# Side-chain replacements in a nanobody against D-alanyl carrier protein

Target, D-alanyl carrier protein: MKEKVLEIFIEVTGNDEISEDLDLNLFDAGLLDSLAIIEVLLQLEEKLGIKLQPTDLEREDMSTVNKLTAFLENRK

Starting nanobody, numbered sequentially along the chain: QLQLVESGGGLVQAGGSMRLSCAASRNTALLVVGWHRQAPGKQRELVAKILGTSTDYADSVKGRFTISRDNTKNTVYLQMNSLKVEDTAVYYCAAGLWDGYYDYWGQGTQVTVSS

Predicted complex (target, then binder):
Amino acid sequence: MKEKVLEIFIEVTGNDEISEDLDLNLFDAGLLDSLAIIEVLLQLEEKLGIKLQPTDLEREDMSTVNKLTAFLENRK
Amino acid sequence: QLQLVESGGGLVQAGGSMRLSCAASRNTALLVVGWHRQAPGKQRELVAKILGTSTDYADSVKGRFTISRDNTKNTVYLQMNSLKVEDTAVYYCAAGLWDGYYDYWGQGTQVTVSS
């Protein structure tokens, strides 16, 4: 799960330095905005078959690789 | 990128009406779009917001202001009626995916209500 989430974030942001700190807050680093979030949700469905709407999670759940991974693993 | 451009501001007498427009460079139907204002020496405050057909207003403007959207023009409007001197401020259009987290802001338009 973590590797797939990391790949999606790297692809959407164009930034492979994310792999160096999986707890980096991607909003604070300026790597995610509202349009990037929409693309991440689309890639979760395309690559992992996971359908999510913005109302299914909180902004904090998407803030790091580790947090989104934990969120996805806890959804079953 | 999303660009937001406000227009329609200016000088108006108390009791008058004014309509502000927020033109977006892209479709904002999936975003929360909000009007904020900042009076001199005060903090910026949310005035009205729209997501889909859902609208919400600050208590100070309820019944006087109406937010609406024309998706065919990618434009959000703020109709301001029964204007008061206290409504004098720079009005900003903002948009974001989550309520309270606006990633995109316009340059602002001045509204001045004279007594």

All structures were computer models, and effects on binding were predicted from them rather than measured.

## W98→F

In the binder's CDR3, W98 lay against target I37, E58, R59 and M62 and hydrogen-bonded to the backbone of P54. With phenylalanine there, predicted affinity rose, and the mutant became the baseline, the best design so far and the parent of the next.

F98 kept target I37, E58 and R59 but lost M62 and the hydrogen bond. A smaller, wholly nonpolar ring may have fitted this partly hydrophobic surface more comfortably.

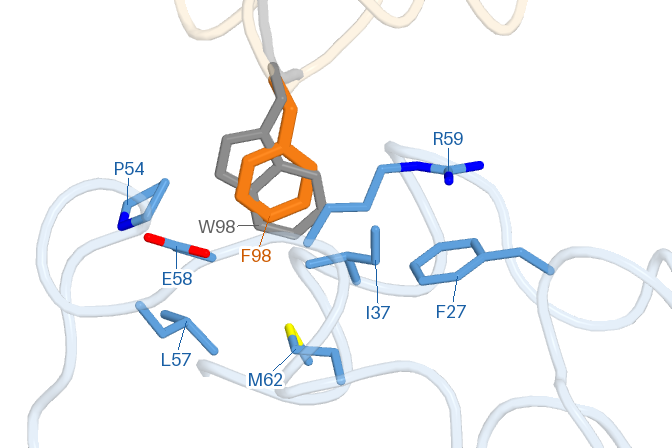
W98→F, with the old side chain gray, the new one orange and target residues, including I37, R59 and M62, blue. Each close-up shows one of several predicted models, with close polar atoms joined by dashes; some don't hold up in repeat predictions, and the text doesn't count them.

## D103→L

Binder D103, also in CDR3, touched target D33 and hydrogen-bonded to both the side chain and backbone of S34. Leucine made predicted affinity fall sharply.

The mutant could not be placed reliably on the target. Leucine resembles aspartate in size but has no side-chain acceptors, so losing those hydrogen bonds was the likely cause.

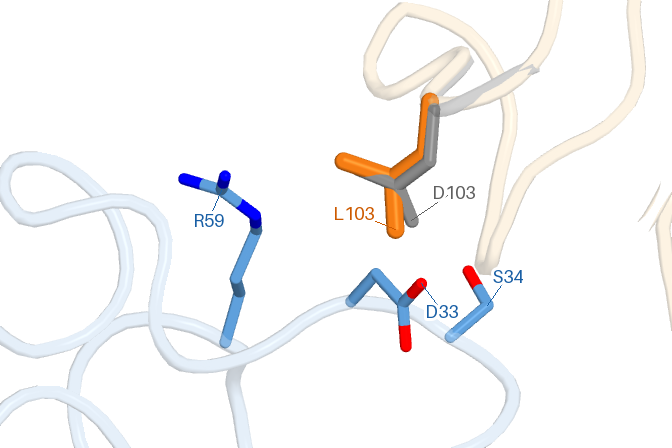
D103→L, overlaid on the baseline pose beside target D33, S34 and R59.

## F98→S

Serine replaced the binder ring that contacted target I37, E58 and R59. This mutant was predicted to bind far more weakly.

No dependable binding arrangement emerged. A small, polar side chain presumably left bare the surface that phenylalanine had covered.

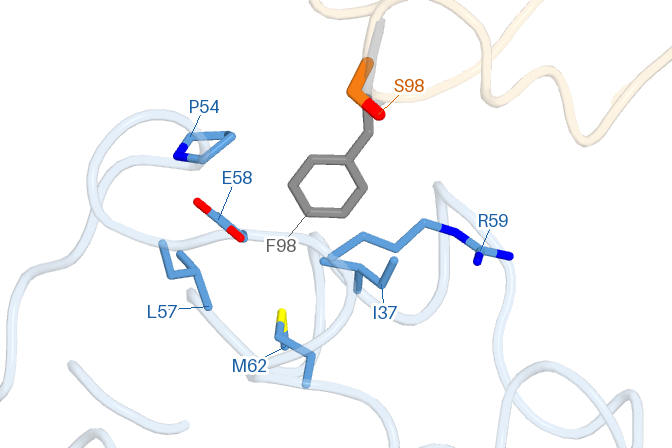
F98→S, overlaid on the baseline pose near target I37, E58 and R59.

## Y101→W

Y101 in CDR3 rested against target R59. With tryptophan in its place, the modelled interface deteriorated.

The new contacts were uncertain. Both rings can stack on arginine, so the difference may have come from the indole's bulk or the missing hydroxyl.

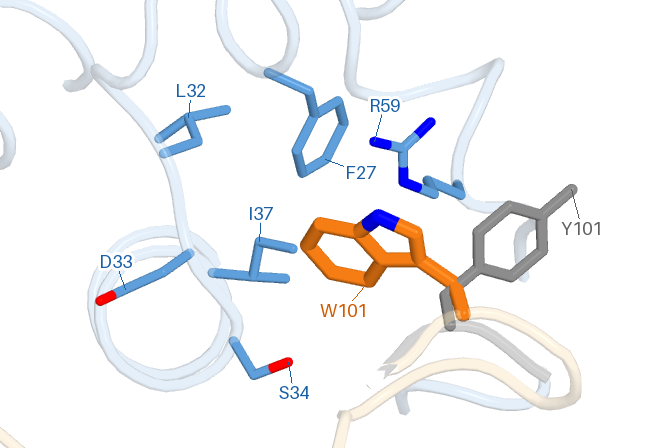
Y101→W, with target S34, I37 and R59 among the residues drawn.

## L97→A

Binder L97 touched target S34, I37, I38 and P54, and its backbone hydrogen-bonded to S34. Trimming it to alanine was predicted to stabilize the complex, and this mutant became the baseline.

A97 kept the hydrogen bond and the contacts with target S34 and I37. Binder F98 gained target P54 and M62, and binder L31 reached I38, although binder D103 lost touch with D33. The shorter side chain probably let its neighbours settle closer.

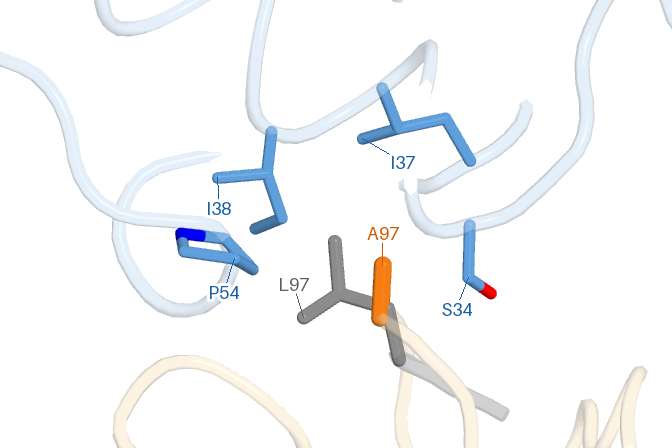
L97→A among target S34, I37, I38 and P54.

## F98→N

Binder F98 now contacted target I37, P54, E58, R59 and M62. Predicted affinity was much lower with asparagine.

The mutant's position on the target was unresolved. As with serine, a small polar group seemed a poor substitute for a broad hydrophobic face.

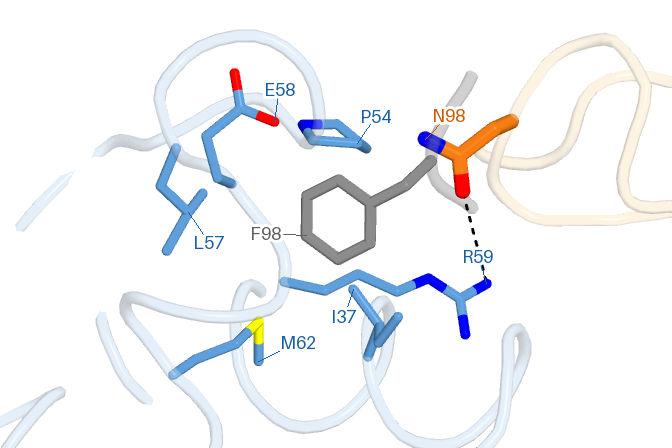
F98→N beside target I37, P54, R59 and M62.

## L30→D

In CDR1, L30 leaned on target I38. The modelled interface improved with aspartate, and the replacement was carried forward.

D30 only grazed target I38, while binder A97 picked up a contact with it. Aspartate may have suited a partly exposed position, but these small shifts did not clearly explain the gain.

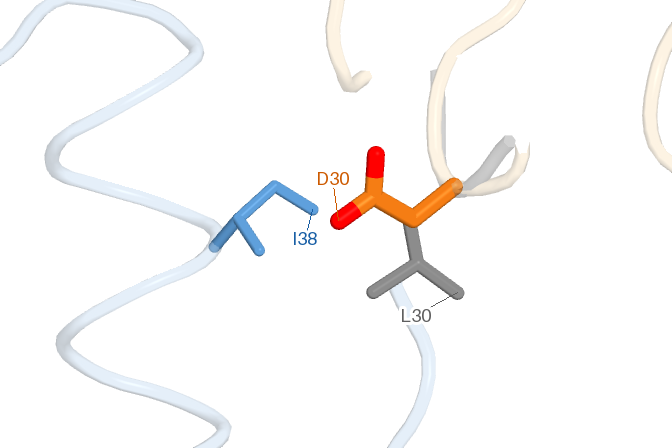
L30→D next to target I38.

## L51→R/Y102→W

L51 in CDR2 made only glancing contact with target T55, and Y102 in CDR3 had no consistent partner on the target. The double mutant was predicted to bind more tightly and became the baseline.

R51 settled against target T55, whereas W102 still made no lasting contact. Arginine's longer reach may have helped, but neither replacement was tested alone, so neither could be given the credit.

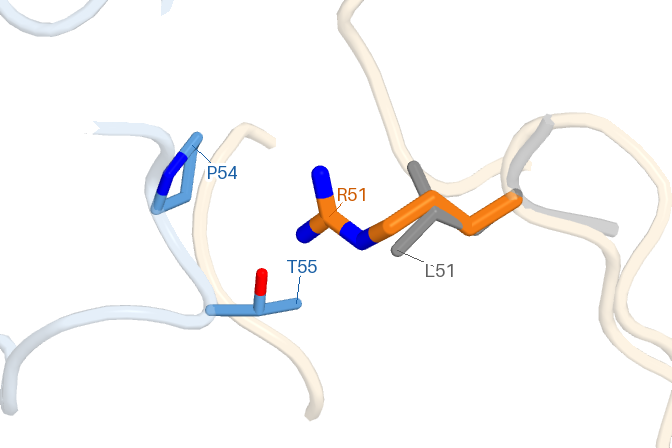
L51→R near target P54 and T55.

## Y104→R

Binder Y104 hydrogen-bonded to target D33 and the backbone of L35, while lying against S34 and L35. Arginine was predicted to destabilize the complex.

R104 formed a salt bridge with target D33 but lost the other contacts. One charge pair apparently could not repay the ring's packing and the backbone hydrogen bond.

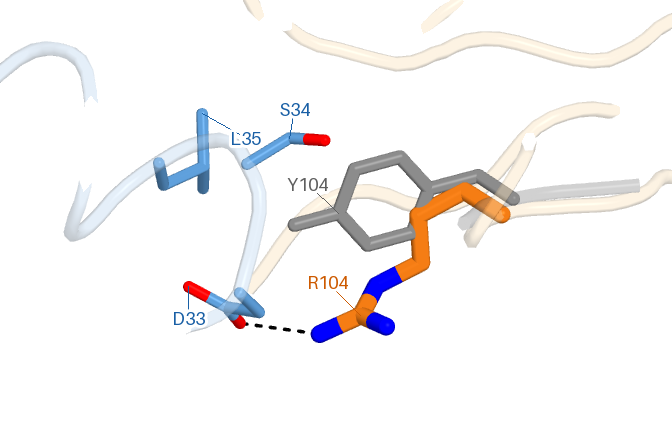
Y104→R beside target D33, S34 and L35.

## Y101→D

Aspartate took the place of the binder tyrosine resting on target R59. Predicted affinity fell steeply.

D101 merely brushed target S34 and R59. Although its charge complemented arginine, it probably offered too little surface to stand in for the ring.

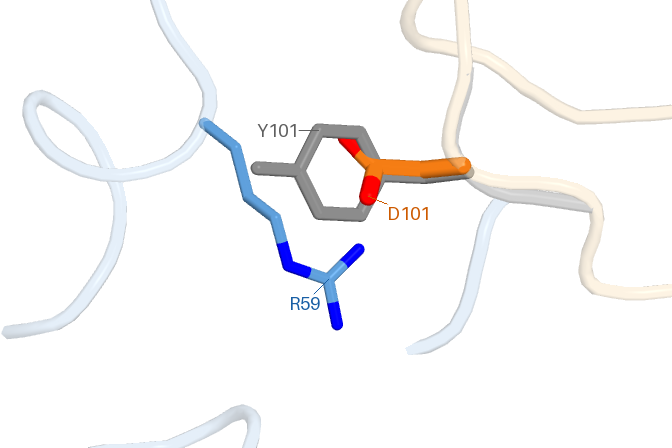
Y101→D next to target R59.

## D103→Q

Binder D103, which held target S34 by its hydroxyl and backbone, was changed to glutamine. The modelled interface deteriorated severely.

There was no trustworthy pose to inspect. Glutamine can form hydrogen bonds, so this result and the leucine mutant together suggested a need for aspartate's particular combination of short reach and charged acceptors.

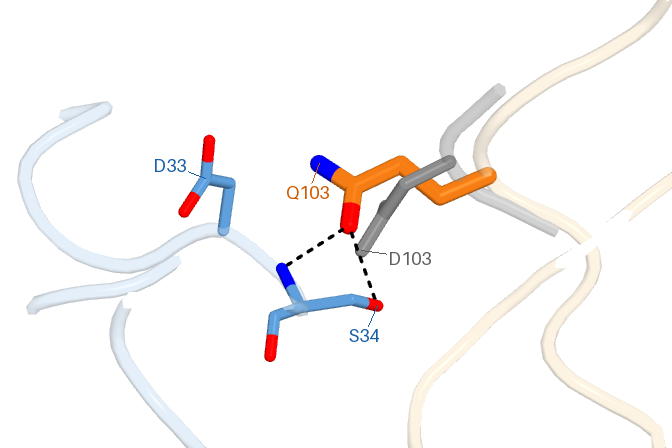
D103→Q beside target D33 and S34.

## F98→Y

In the baseline, binder F98 touched target I37, P54, L57, E58, R59 and M62. Adding a hydroxyl to the ring lowered predicted affinity.

Y98 hydrogen-bonded to the backbones of target P54 and L57 but no longer packed against L57 or M62. Like the original tryptophan, it offered hydrogen bonding yet trailed phenylalanine, suggesting that a snug nonpolar fit mattered more here.

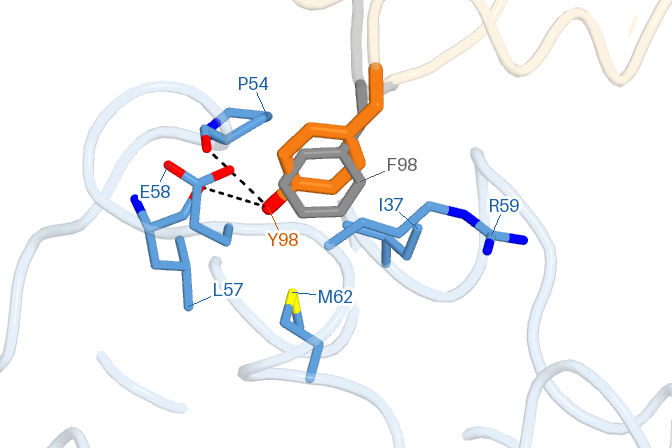
F98→Y among target I37, P54, L57 and M62.

## R51→W

Binder R51 lay against target T55. The tryptophan mutant was predicted to bind more weakly.

W51 scarcely reached target T55, much like the earlier leucine. A flexible, polar side chain may have met this threonine more easily than either hydrophobic one.

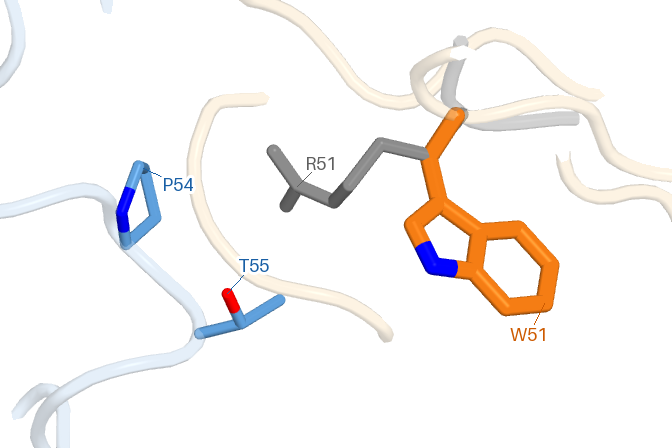
R51→W near target P54 and T55.

## A29→V

A29 in CDR1 had no persistent contact with the target. Valine left predicted affinity essentially unchanged, and the baseline kept alanine.

V29 also stayed clear of the target, which probably explained why its extra bulk mattered so little.

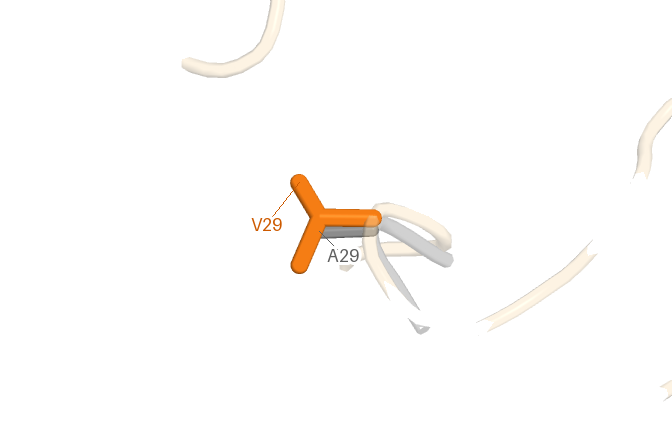
A29→V, with no target residue close enough to be drawn.

## Y101→E

Binder Y101, still against target R59, was replaced by glutamate, which is one carbon longer than aspartate. This was predicted to destabilize the complex greatly.

E101 nevertheless touched target R59 and formed a salt bridge with it. Binder D103 also paired with R59, and binder Y104 gained packing against target D33. These contacts did not explain the loss, though the cost of stripping water from charged groups may have outweighed their attraction.

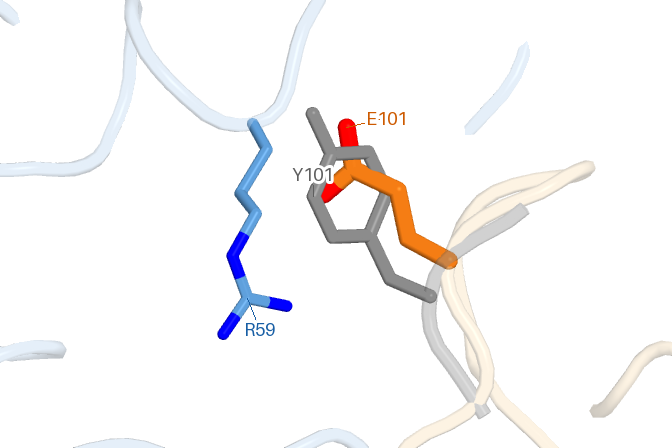
Y101→E next to target R59.

## G96→Y

G96 in CDR3 only skimmed target S34. Predicted affinity was far lower with tyrosine.

The mutant found no well-defined placement. There may have been no room for a ring, or the loop may have needed a backbone shape that glycine adopts most easily.

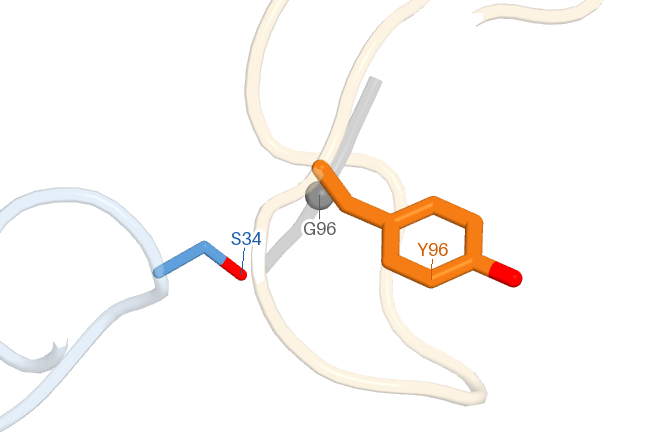
G96→Y near target S34.

## Y104→V

Valine replaced the binder tyrosine that engaged target D33, S34 and L35. The modelled interface deteriorated.

V104 made no sustained contact with the target. It was presumably too short to pack there, and it lacked a hydroxyl for hydrogen bonding.

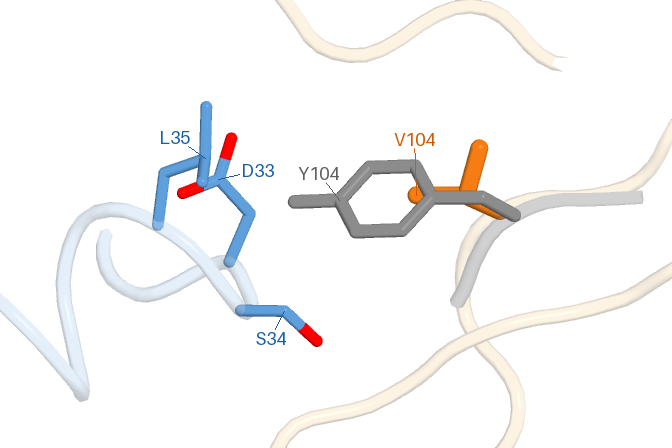
Y104→V beside target D33, S34 and L35.

## A97→H/Y104→Q

Binder A97 sat against target S34, I37 and I38, with a backbone hydrogen bond to S34, while binder Y104 engaged target D33, S34 and L35. Replacing both made predicted affinity drop sharply.

The resulting pose was too uncertain to interpret. Histidine may have crowded a site where alanine had outperformed leucine, and glutamine may have lost the ring's packing, but their effects could not be separated.

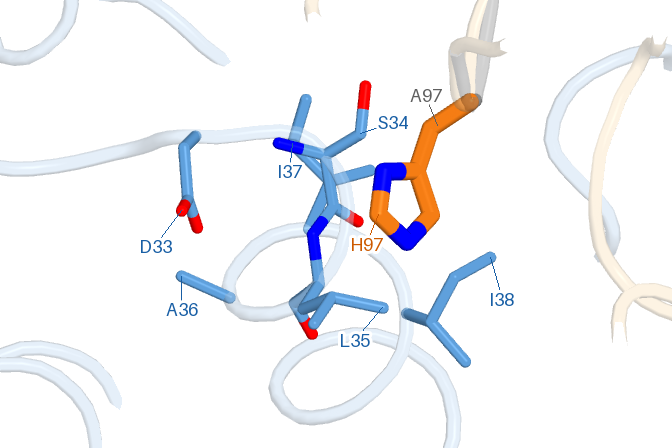
A97→H, overlaid on the baseline pose near target S34, I37 and I38.

## What this target wants from a binder

The best design overall carried L30→D/L51→R/L97→A/W98→F/Y102→W: QLQLVESGGGLVQAGGSMRLSCAASRNTADLVVGWHRQAPGKQRELVAKIRGTSTDYADSVKGRFTISRDNTKNTVYLQMNSLKVEDTAVYYCAAGAFDGYWDYWGQGTQVTVSS

Its predicted affinity was far higher than that of the starting nanobody, and its interface was modelled with confidence.

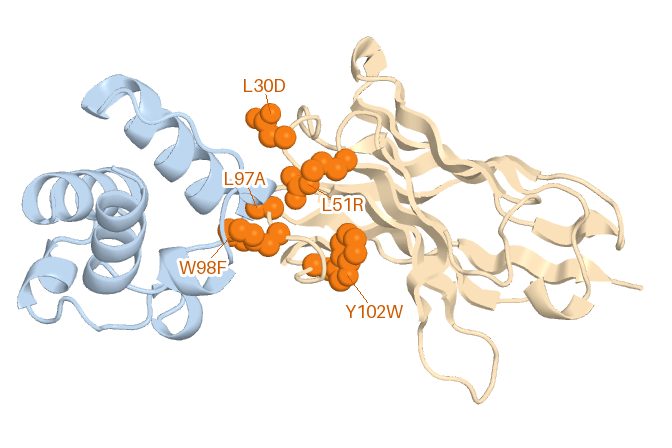
The final complex, with the target pale blue, the binder pale orange and side chains that differ from the start as orange spheres.

CDR3 carried most of the interface. The predictions favored phenylalanine at binder position 98, against target I37, P54, L57, E58, R59 and M62, preceded by the small residues G96 and A97. They also favored aspartate at 103 to hydrogen-bond with target S34, tyrosine at 104 to combine packing and hydrogen bonds across target D33 to L35, and tyrosine at 101 against target R59.

Around this core, binder R26 touched target L35, binder D30 and L31 met I38, and binder R51 met T55. Aspartate was preferred to leucine at 30, and arginine to tryptophan at 51, while the contribution of W102 remained unknown.

The predictions argued against a bulky ring at binder position 96, small polar residues at 98, acids at 101, and every replacement tried at 103 and 104. A new salt bridge or hydrogen bond was not enough to raise predicted affinity when it meant giving up a well-fitted aromatic side chain.